Minibinder design against an ATP-binding protein from Actinomycetes

This site on an ATP-binding protein from Actinomycetes posed a mixed chemical problem. Its helices, strands and loops placed nonpolar side chains among positively charged arginines, so a binder had to cover greasy surface while accommodating charges that are costly to remove from water. All structures and effects reported here were computed rather than measured.

Target sequence, possibly a single domain: MRTLHEAVDRCRTLVVEGPDGIARSGLLAELVRSGFMIRRSRGHLHHVDPTRPYRELLAAPGRLAVDGGIIHELVYGPLRRGHSRVTWIQALDFAESVAERDGALLHLTDSGHRPDSESAEAADAYRRAFRTLAQHVPVVTLDVGGPSPPIRAPSAPDLQLGRCKGQLTVGWKQTA

Starting 78-residue minibinder: SVGSEEAFNRILYLSQEVAEKLNEESATVLNRVAAYAIDDREMYEEFLAFLREYKDKPAAEIARALRALFDDYERRNS

The predicted pose of the binder on its target:
């Protein structure tokens, strides 16, 4: 599985993850158009079991796309607090649960983004994490700042961003 | 842009809140309405108003009103 199109055609569950600040509304809109119900990770860890919110998201029935996942704590816990409350064993268990639901991970990158120090370190950590997880679950890497299959941004008036074939086109307007 | 992300996030957040109260069939209808609303300004504003008004209603009332909205959107896009 190498493309977004293949993932959309083949998967019942998709989990979208990447560094904070990567615009993803164009991807999520395309998933909605393709019949996925979006469930967003709220970003809060459970005080007793940090994996519980993610397991609860995967319990949703039907064609599910999850915006945000367990790798976020593996990446940002060390950067922001010096440690992760989620272990690699727990991340592998999550990846296996996604695979059992006929699922894939969508790894977001933005080659057009100008990183600060934390963003650069996070991007590297995500890249390493997804390279490892690709041995356990299908992973598709999507560069929102580069050439990609045609993906149409939302076009409602507050969402009108113009069409850009071959790329995700969200979050580029800086002067509004 | 911020405006585009904010508008999409607004619908997404409210839709998730409403969908969690619905059975699978009704949640699927909600998602199909959302698919129309993200690409049409009038439908976006109507769907947003629907979500704000109905988020605290009983599930049966939501499902009935949602079916009516969906039928309307289907007709307008035929």
């Amino acid at each position: 599985m190498r493309t977004l199109h293949e993932a959309v055609d083949r998967c019942r569950t998709l989990v979208v993850e990447g560094p904070d600040g990567i615009a993803r509304s164009g991807l999520l809109a395309e998933l909605v158009r393709s019949g996925f119900m979006i469930r967003r990770s709220r970003g809060h860890l459970h005080h007793v079991d940090p994996t519980r919110p993610y397991r609860e998201l995967l319990a949703a029935p039907g064609r599910l796309a999850v915006d945000g996942g367990i790798i976020h704590e593996l990446v940002y816990g060390p950067l922001r607090r010096g440690h992760s409350r989620v272990t690699w064993i727990q991340a592998l268990d999550f990846a296996e649960s996604v695979a059992e639901r006929d699922g894939a991970l969508l790894h977001l990158t933005d080659s057009g983004h100008r990183p600060d120090s934390e963003s650069a370190e996070a991007a590297d950590a995500y890249r390493r994490a997804f390279r490892t997880l690709a041995q356990h679950v299908p992973v598709v890497t999507l560069d929102v700042g580069g050439p990609s299959p045609p993906i149409r941004a939302p076009s409602a008036p507050d969402l009108q961003l113009g069409r850009c074939k071959g790329q995700l086109t969200v979050g580029w307007k800086q002067t509004a | 842009s911020v405006g585009s992300e904010e508008a999409f996030n607004r619908i997404l957040y409210l839709s998730q809140e409403v969908a969690e109260k619905l059975n699978e069939e009704s949640a699927t209808v909600l998602n199909r309405v959302a698919a129309y609303a993200i690409d049409d300004r009038e439908m976006y504003e109507e769907f947003l108003a629907f979500l704000r008004e109905y988020k605290d209603k009983p599930a049966a009332e939501i499902a009935r009103a949602l079916r009516a909205l969906f039928d309307d959107y289907e007709r307008r896009n035929s």

The binder faced the site with its first two helices. Every mutation was made in the binder, and each design was built on and compared with the current lead, initially the starting sequence.

Design 1. E20G brought a predicted loss in complex formation. E20, on helix 1, had formed a salt bridge with target R42, whereas glycine made no steady contact. The lost charge pair probably mattered, although glycine's tendency to loosen helices could also have contributed. The mutation was dropped.

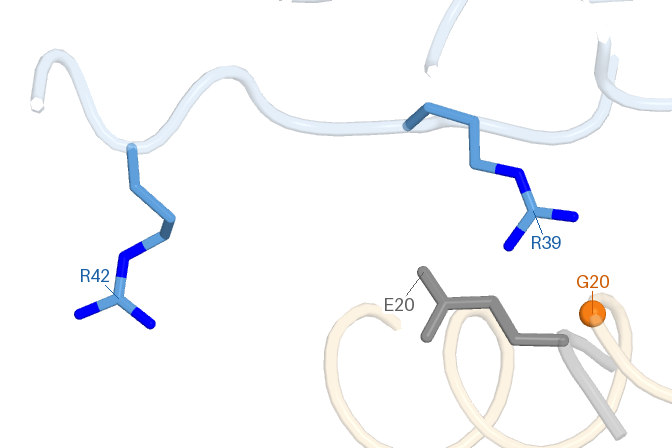
E20G near target R39 and R42, with the old side chain gray, the new one orange and target residues blue. The close-ups each come from a single predicted structure, whose polar contacts are dashed; some don't hold up in repeat predictions, and the text doesn't count them.

Design 2. The A7G, F8M, L12I and Q16M variant was predicted to bind less favorably than the current lead and was set aside. On helix 1, position 8 lost target L28, and position 12 moved from target I38 to L28. M16 lay against target R39 and R40 but could not reproduce the glutamine's hydrogen bond to the R40 backbone. Position 7 stayed out of contact. The binder shifted, costing helix 2 some packing, and no single mutation could be blamed.

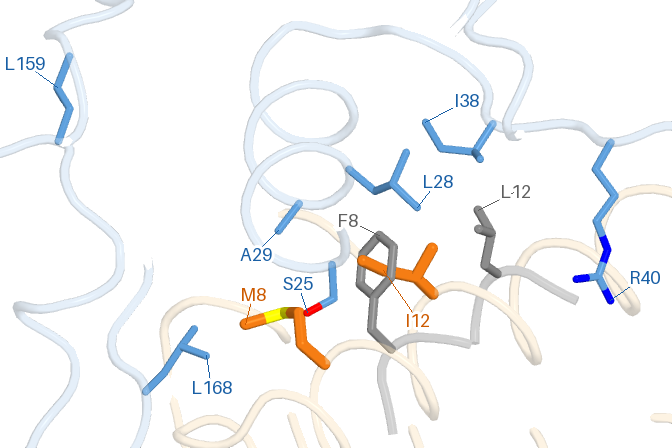
F8M and L12I with target residues including S25, L28, A29 and I38.

Design 3. With E5Q and L12F, predicted binding went down sharply, and neither was kept. E5 had hydrogen-bonded to target S25, which the neutral glutamine only grazed. F12 reached target V32 and M37 in addition to I38, and the binder repositioned. Either the weaker polar anchor or the bulky ring may have outweighed the added contacts.

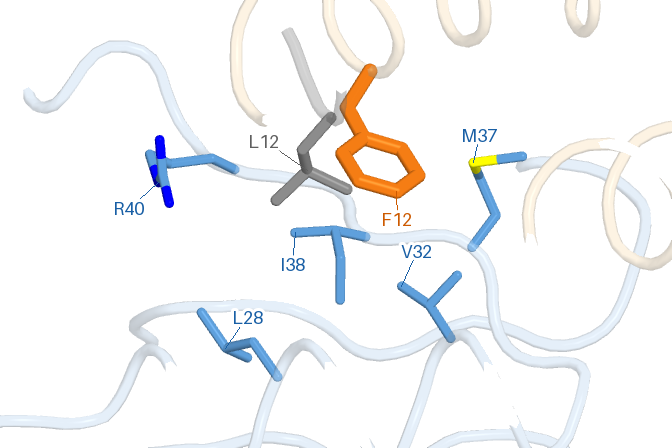
L12F among target L28, V32, M37, I38 and R40.

Design 4. The D39N variant's computed affinity fell far below that of the current lead, which stayed in place. D39, on helix 2, had formed a salt bridge with target R33; with asparagine, the binder could not be placed reliably. Since the two side chains are nearly the same size, the negative charge was probably what counted.

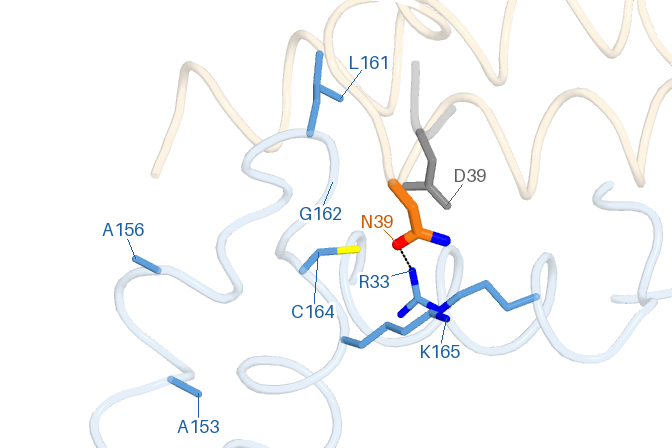
D39N with target residues including R33 and K165.

Design 5. The binder was changed by A7L, F8Y, L12I and E20D, and a large predicted impairment followed. In a shifted complex, Y8 lost target L28, I12 touched target L28 and I38, and L7 made no steady contact. The shorter D20 paired with target R39 instead of R42. Keeping an acid there was not enough in this combination, which was discarded.

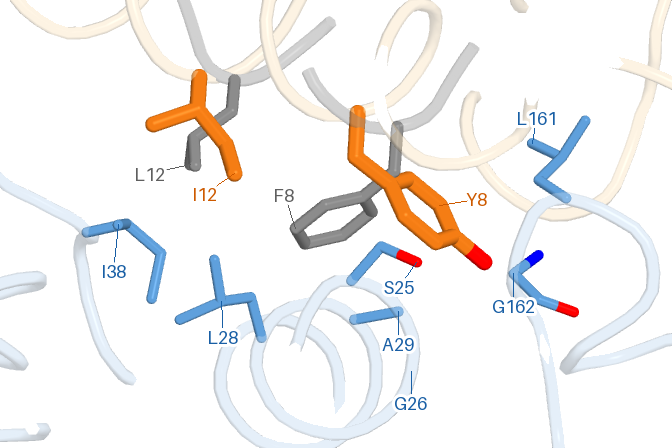
F8Y and L12I with target residues including S25, L28, A29 and I38.

Design 6. F8L, E20L, A34V and D39K together produced a large predicted loss and were dropped. No dependable arrangement of the complex emerged, leaving the new contacts unknown. The acids that had paired with target R42 and R33 were both gone, and lysine may have repelled R33. The smaller residue at 8 and the larger one at 34 could not be judged separately.

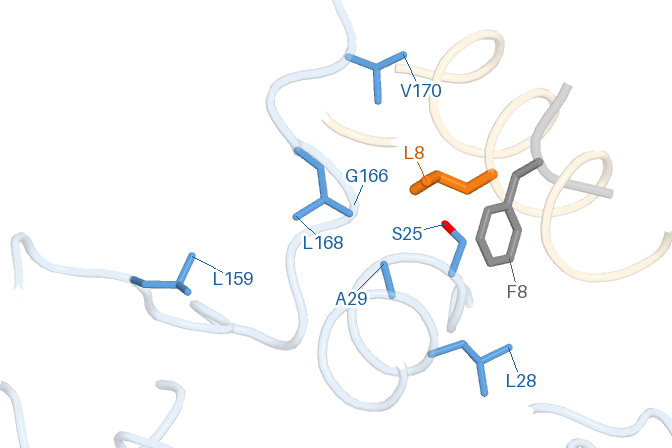
F8L with target residues including S25, L28 and A29.

Design 7. The E5M and A27W variant was predicted to bind far less favorably than the current lead and was not retained. M5 still touched target S25, but without the hydrogen bond. On helix 2, W27 kept target M37, added A60 and P61, and hydrogen-bonded to the R63 backbone as the binder moved. As in design 3, replacing E5 coincided with adding an aromatic ring, so either could have been responsible.

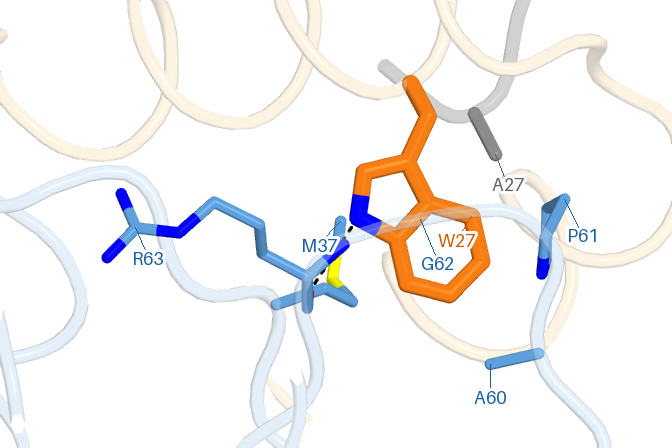
A27W beside target M37, A60, P61, G62 and R63.

Design 8. For F8L with D39N, predicted binding went down steeply, leaving the lead unchanged. L8 kept target S25 and A29 but lost L28. This time the binder found a shifted position in which N39 hydrogen-bonded to target R33. That neutral bond was apparently a poor substitute for the salt bridge, in keeping with design 4.

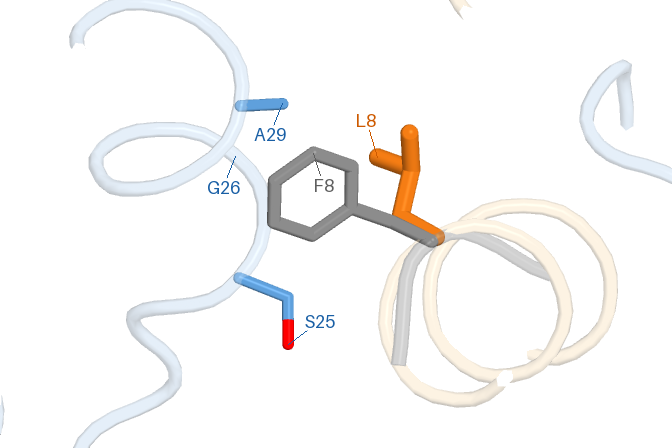
F8L near target S25, G26 and A29, with the old binder overlaid on the new pose.

Design 9. With E24V and T28Y on helix 2, computed affinity declined relative to the current lead, and the pair was dropped. V24 rested on target P61, as glutamate had. T28 had only brushed target M37, and tyrosine found no steady partner. The binder shifted and its A27 lost target M37, perhaps reflecting a poorer fit along this stretch.

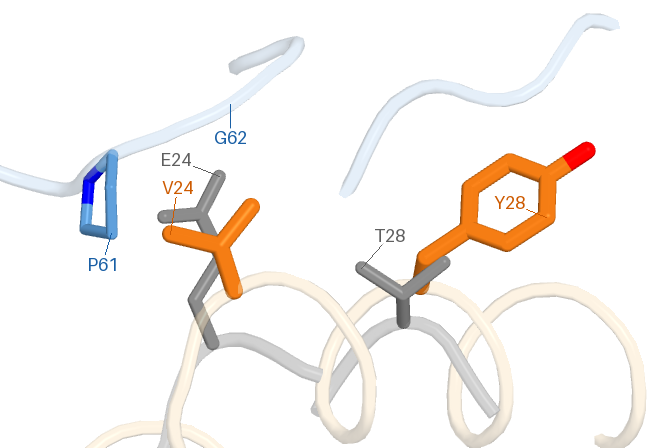
E24V and T28Y near target P61 and G62.

Design 10. The binder was changed by A34I alone, and predicted binding was enhanced. The alanine on helix 2 had scarcely reached target V32, while isoleucine packed against it. Binder A35 lost its own contact with V32 as the complex adjusted, but the larger side chain probably covered this nonpolar spot better. This design became the current lead.

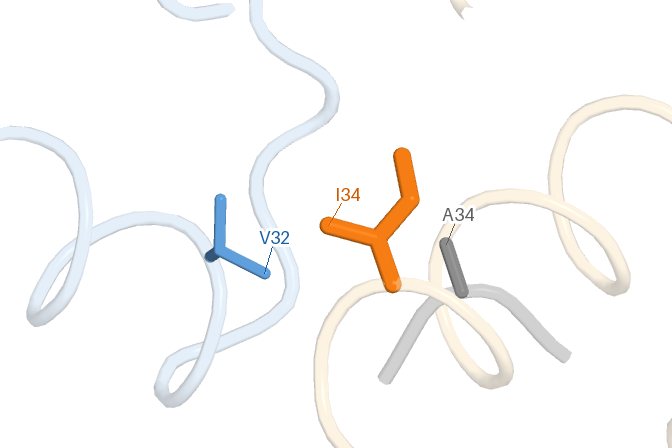
A34I beside target V32.

Design 11. A19L made no clear difference to predicted complex formation and was not carried forward. Alanine on helix 1 had hardly touched target R39. Leucine lay against both R39 and target M37, and binder Q16 gained a hydrogen bond to the target I38 backbone. These added contacts did not explain the flat result.

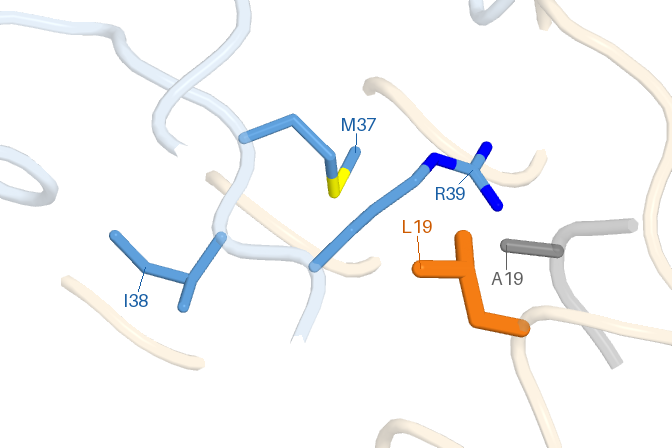
A19L beside target M37, I38 and R39.

Design 12. The I34A, I38L, M43Q and Y73L variant was predicted to bind less favorably than the current lead and was set aside. Restoring A34 gave up the packing on target V32, a likely cost given design 10. L38 kept target A29 and V32 but lost R33 and a backbone hydrogen bond to W172. Positions 43 and 73, on helices 3 and 4, had no steady target contact before or after. Binder E5 gained hydrogen bonds to the target backbone, evidently too little to compensate.

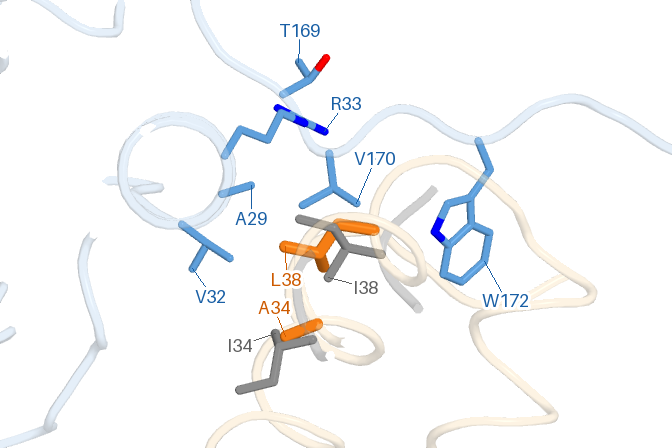
I38L and I34A with target residues including A29, V32, R33 and W172.

Design 13. With L30F, N31K, A37F and D39L, all on helix 2, predicted binding dropped heavily, and none was kept. The complex could not be modelled with confidence. Previously, N31 had hydrogen-bonded to the target F36 backbone and touched M37, A37 had made a backbone hydrogen bond to target W172, and L30 had no steady contact. Losing the D39 salt bridge to target R33 might alone have sufficed.

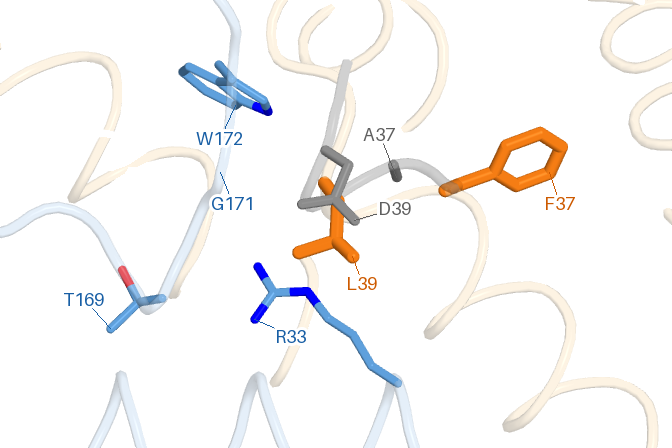
D39L and A37F near target R33, T169, G171 and W172, with the variant overlaid on the earlier design's pose.

Design 14. The computed affinity of the F8I, Y13D, A19S and M43Q variant improved over the current lead, which it replaced. Y13 had only skimmed target R42, whereas D13 formed a salt bridge with target R40. S19 hydrogen-bonded to target R39. I8 touched only target S25, and Q43 stayed out of contact. The binder shifted, and its E5 gained target A23 and hydrogen bonds to the R24 and S25 backbone, as in design 12. The new polar partners for the arginines plausibly helped, but no mutation was isolated.

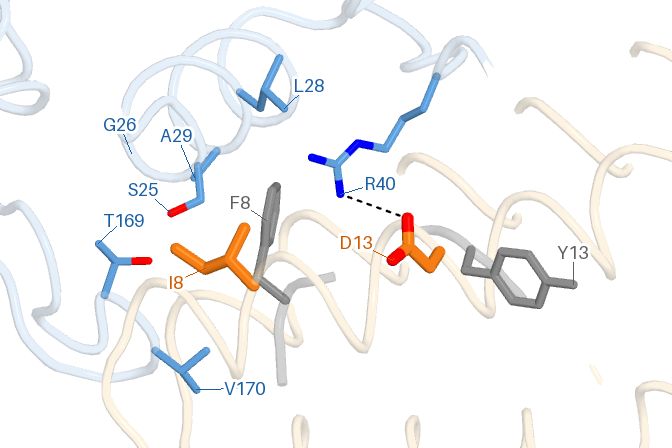
F8I and Y13D with target residues including S25, L28, A29 and R40.

Design 15. The binder was changed by E24L and A35I, giving a predicted enhancement and a new lead. L24 kept the contact with target P61, offering the proline ring a nonpolar partner. I35 packed against target V32 and R33, where alanine had just grazed V32. Better nonpolar coverage was the likely reason, although the two mutations were not tested separately and valine at 24 had belonged to a design predicted to be weaker.

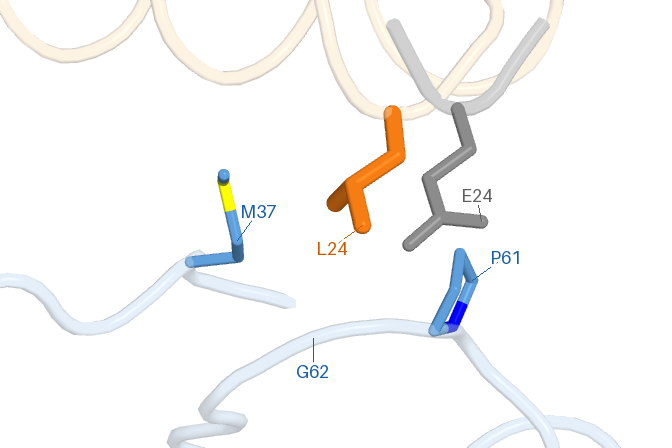
E24L near target M37, P61 and G62.

Design 15 was the best overall, with a confidently modelled interface and far better predicted binding than the start. It carried F8I, Y13D, A19S, E24L, A34I, A35I and M43Q.

Final sequence: SVGSEEAINRILDLSQEVSEKLNLESATVLNRVIIYAIDDREQYEEFLAFLREYKDKPAAEIARALRALFDDYERRNS

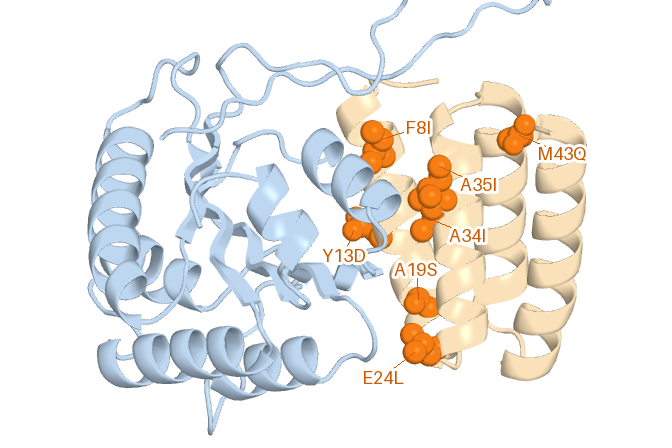
The whole final complex, with the target pale blue, the binder pale orange and side chains that differ from the start as orange spheres.

The predictions favored acidic and polar partners for the target's arginines. Evidence was strongest for binder D39 opposite target R33, followed by E20 opposite R42. In the final model, binder N9, D13 and Q16 engaged target R40, and S19 met R39. Binder E5 hydrogen-bonded around target S25, and N31 to the target F36 backbone.

On the nonpolar surface, the predictions favored medium-sized aliphatic side chains: isoleucine at binder positions 34 and 35 over target V32, with only the former tested alone. Binder I8 and I38 covered target A29, L12 met L28, A27 met M37, and L24 met P61. The predictions argued for avoiding neutral or positive residues at 39 and glycine at 20. Replacing E5 or placing large aromatics at 12, 27 or 28 also fared poorly, though only in combinations, and extra contacts alone did not ensure better predicted binding.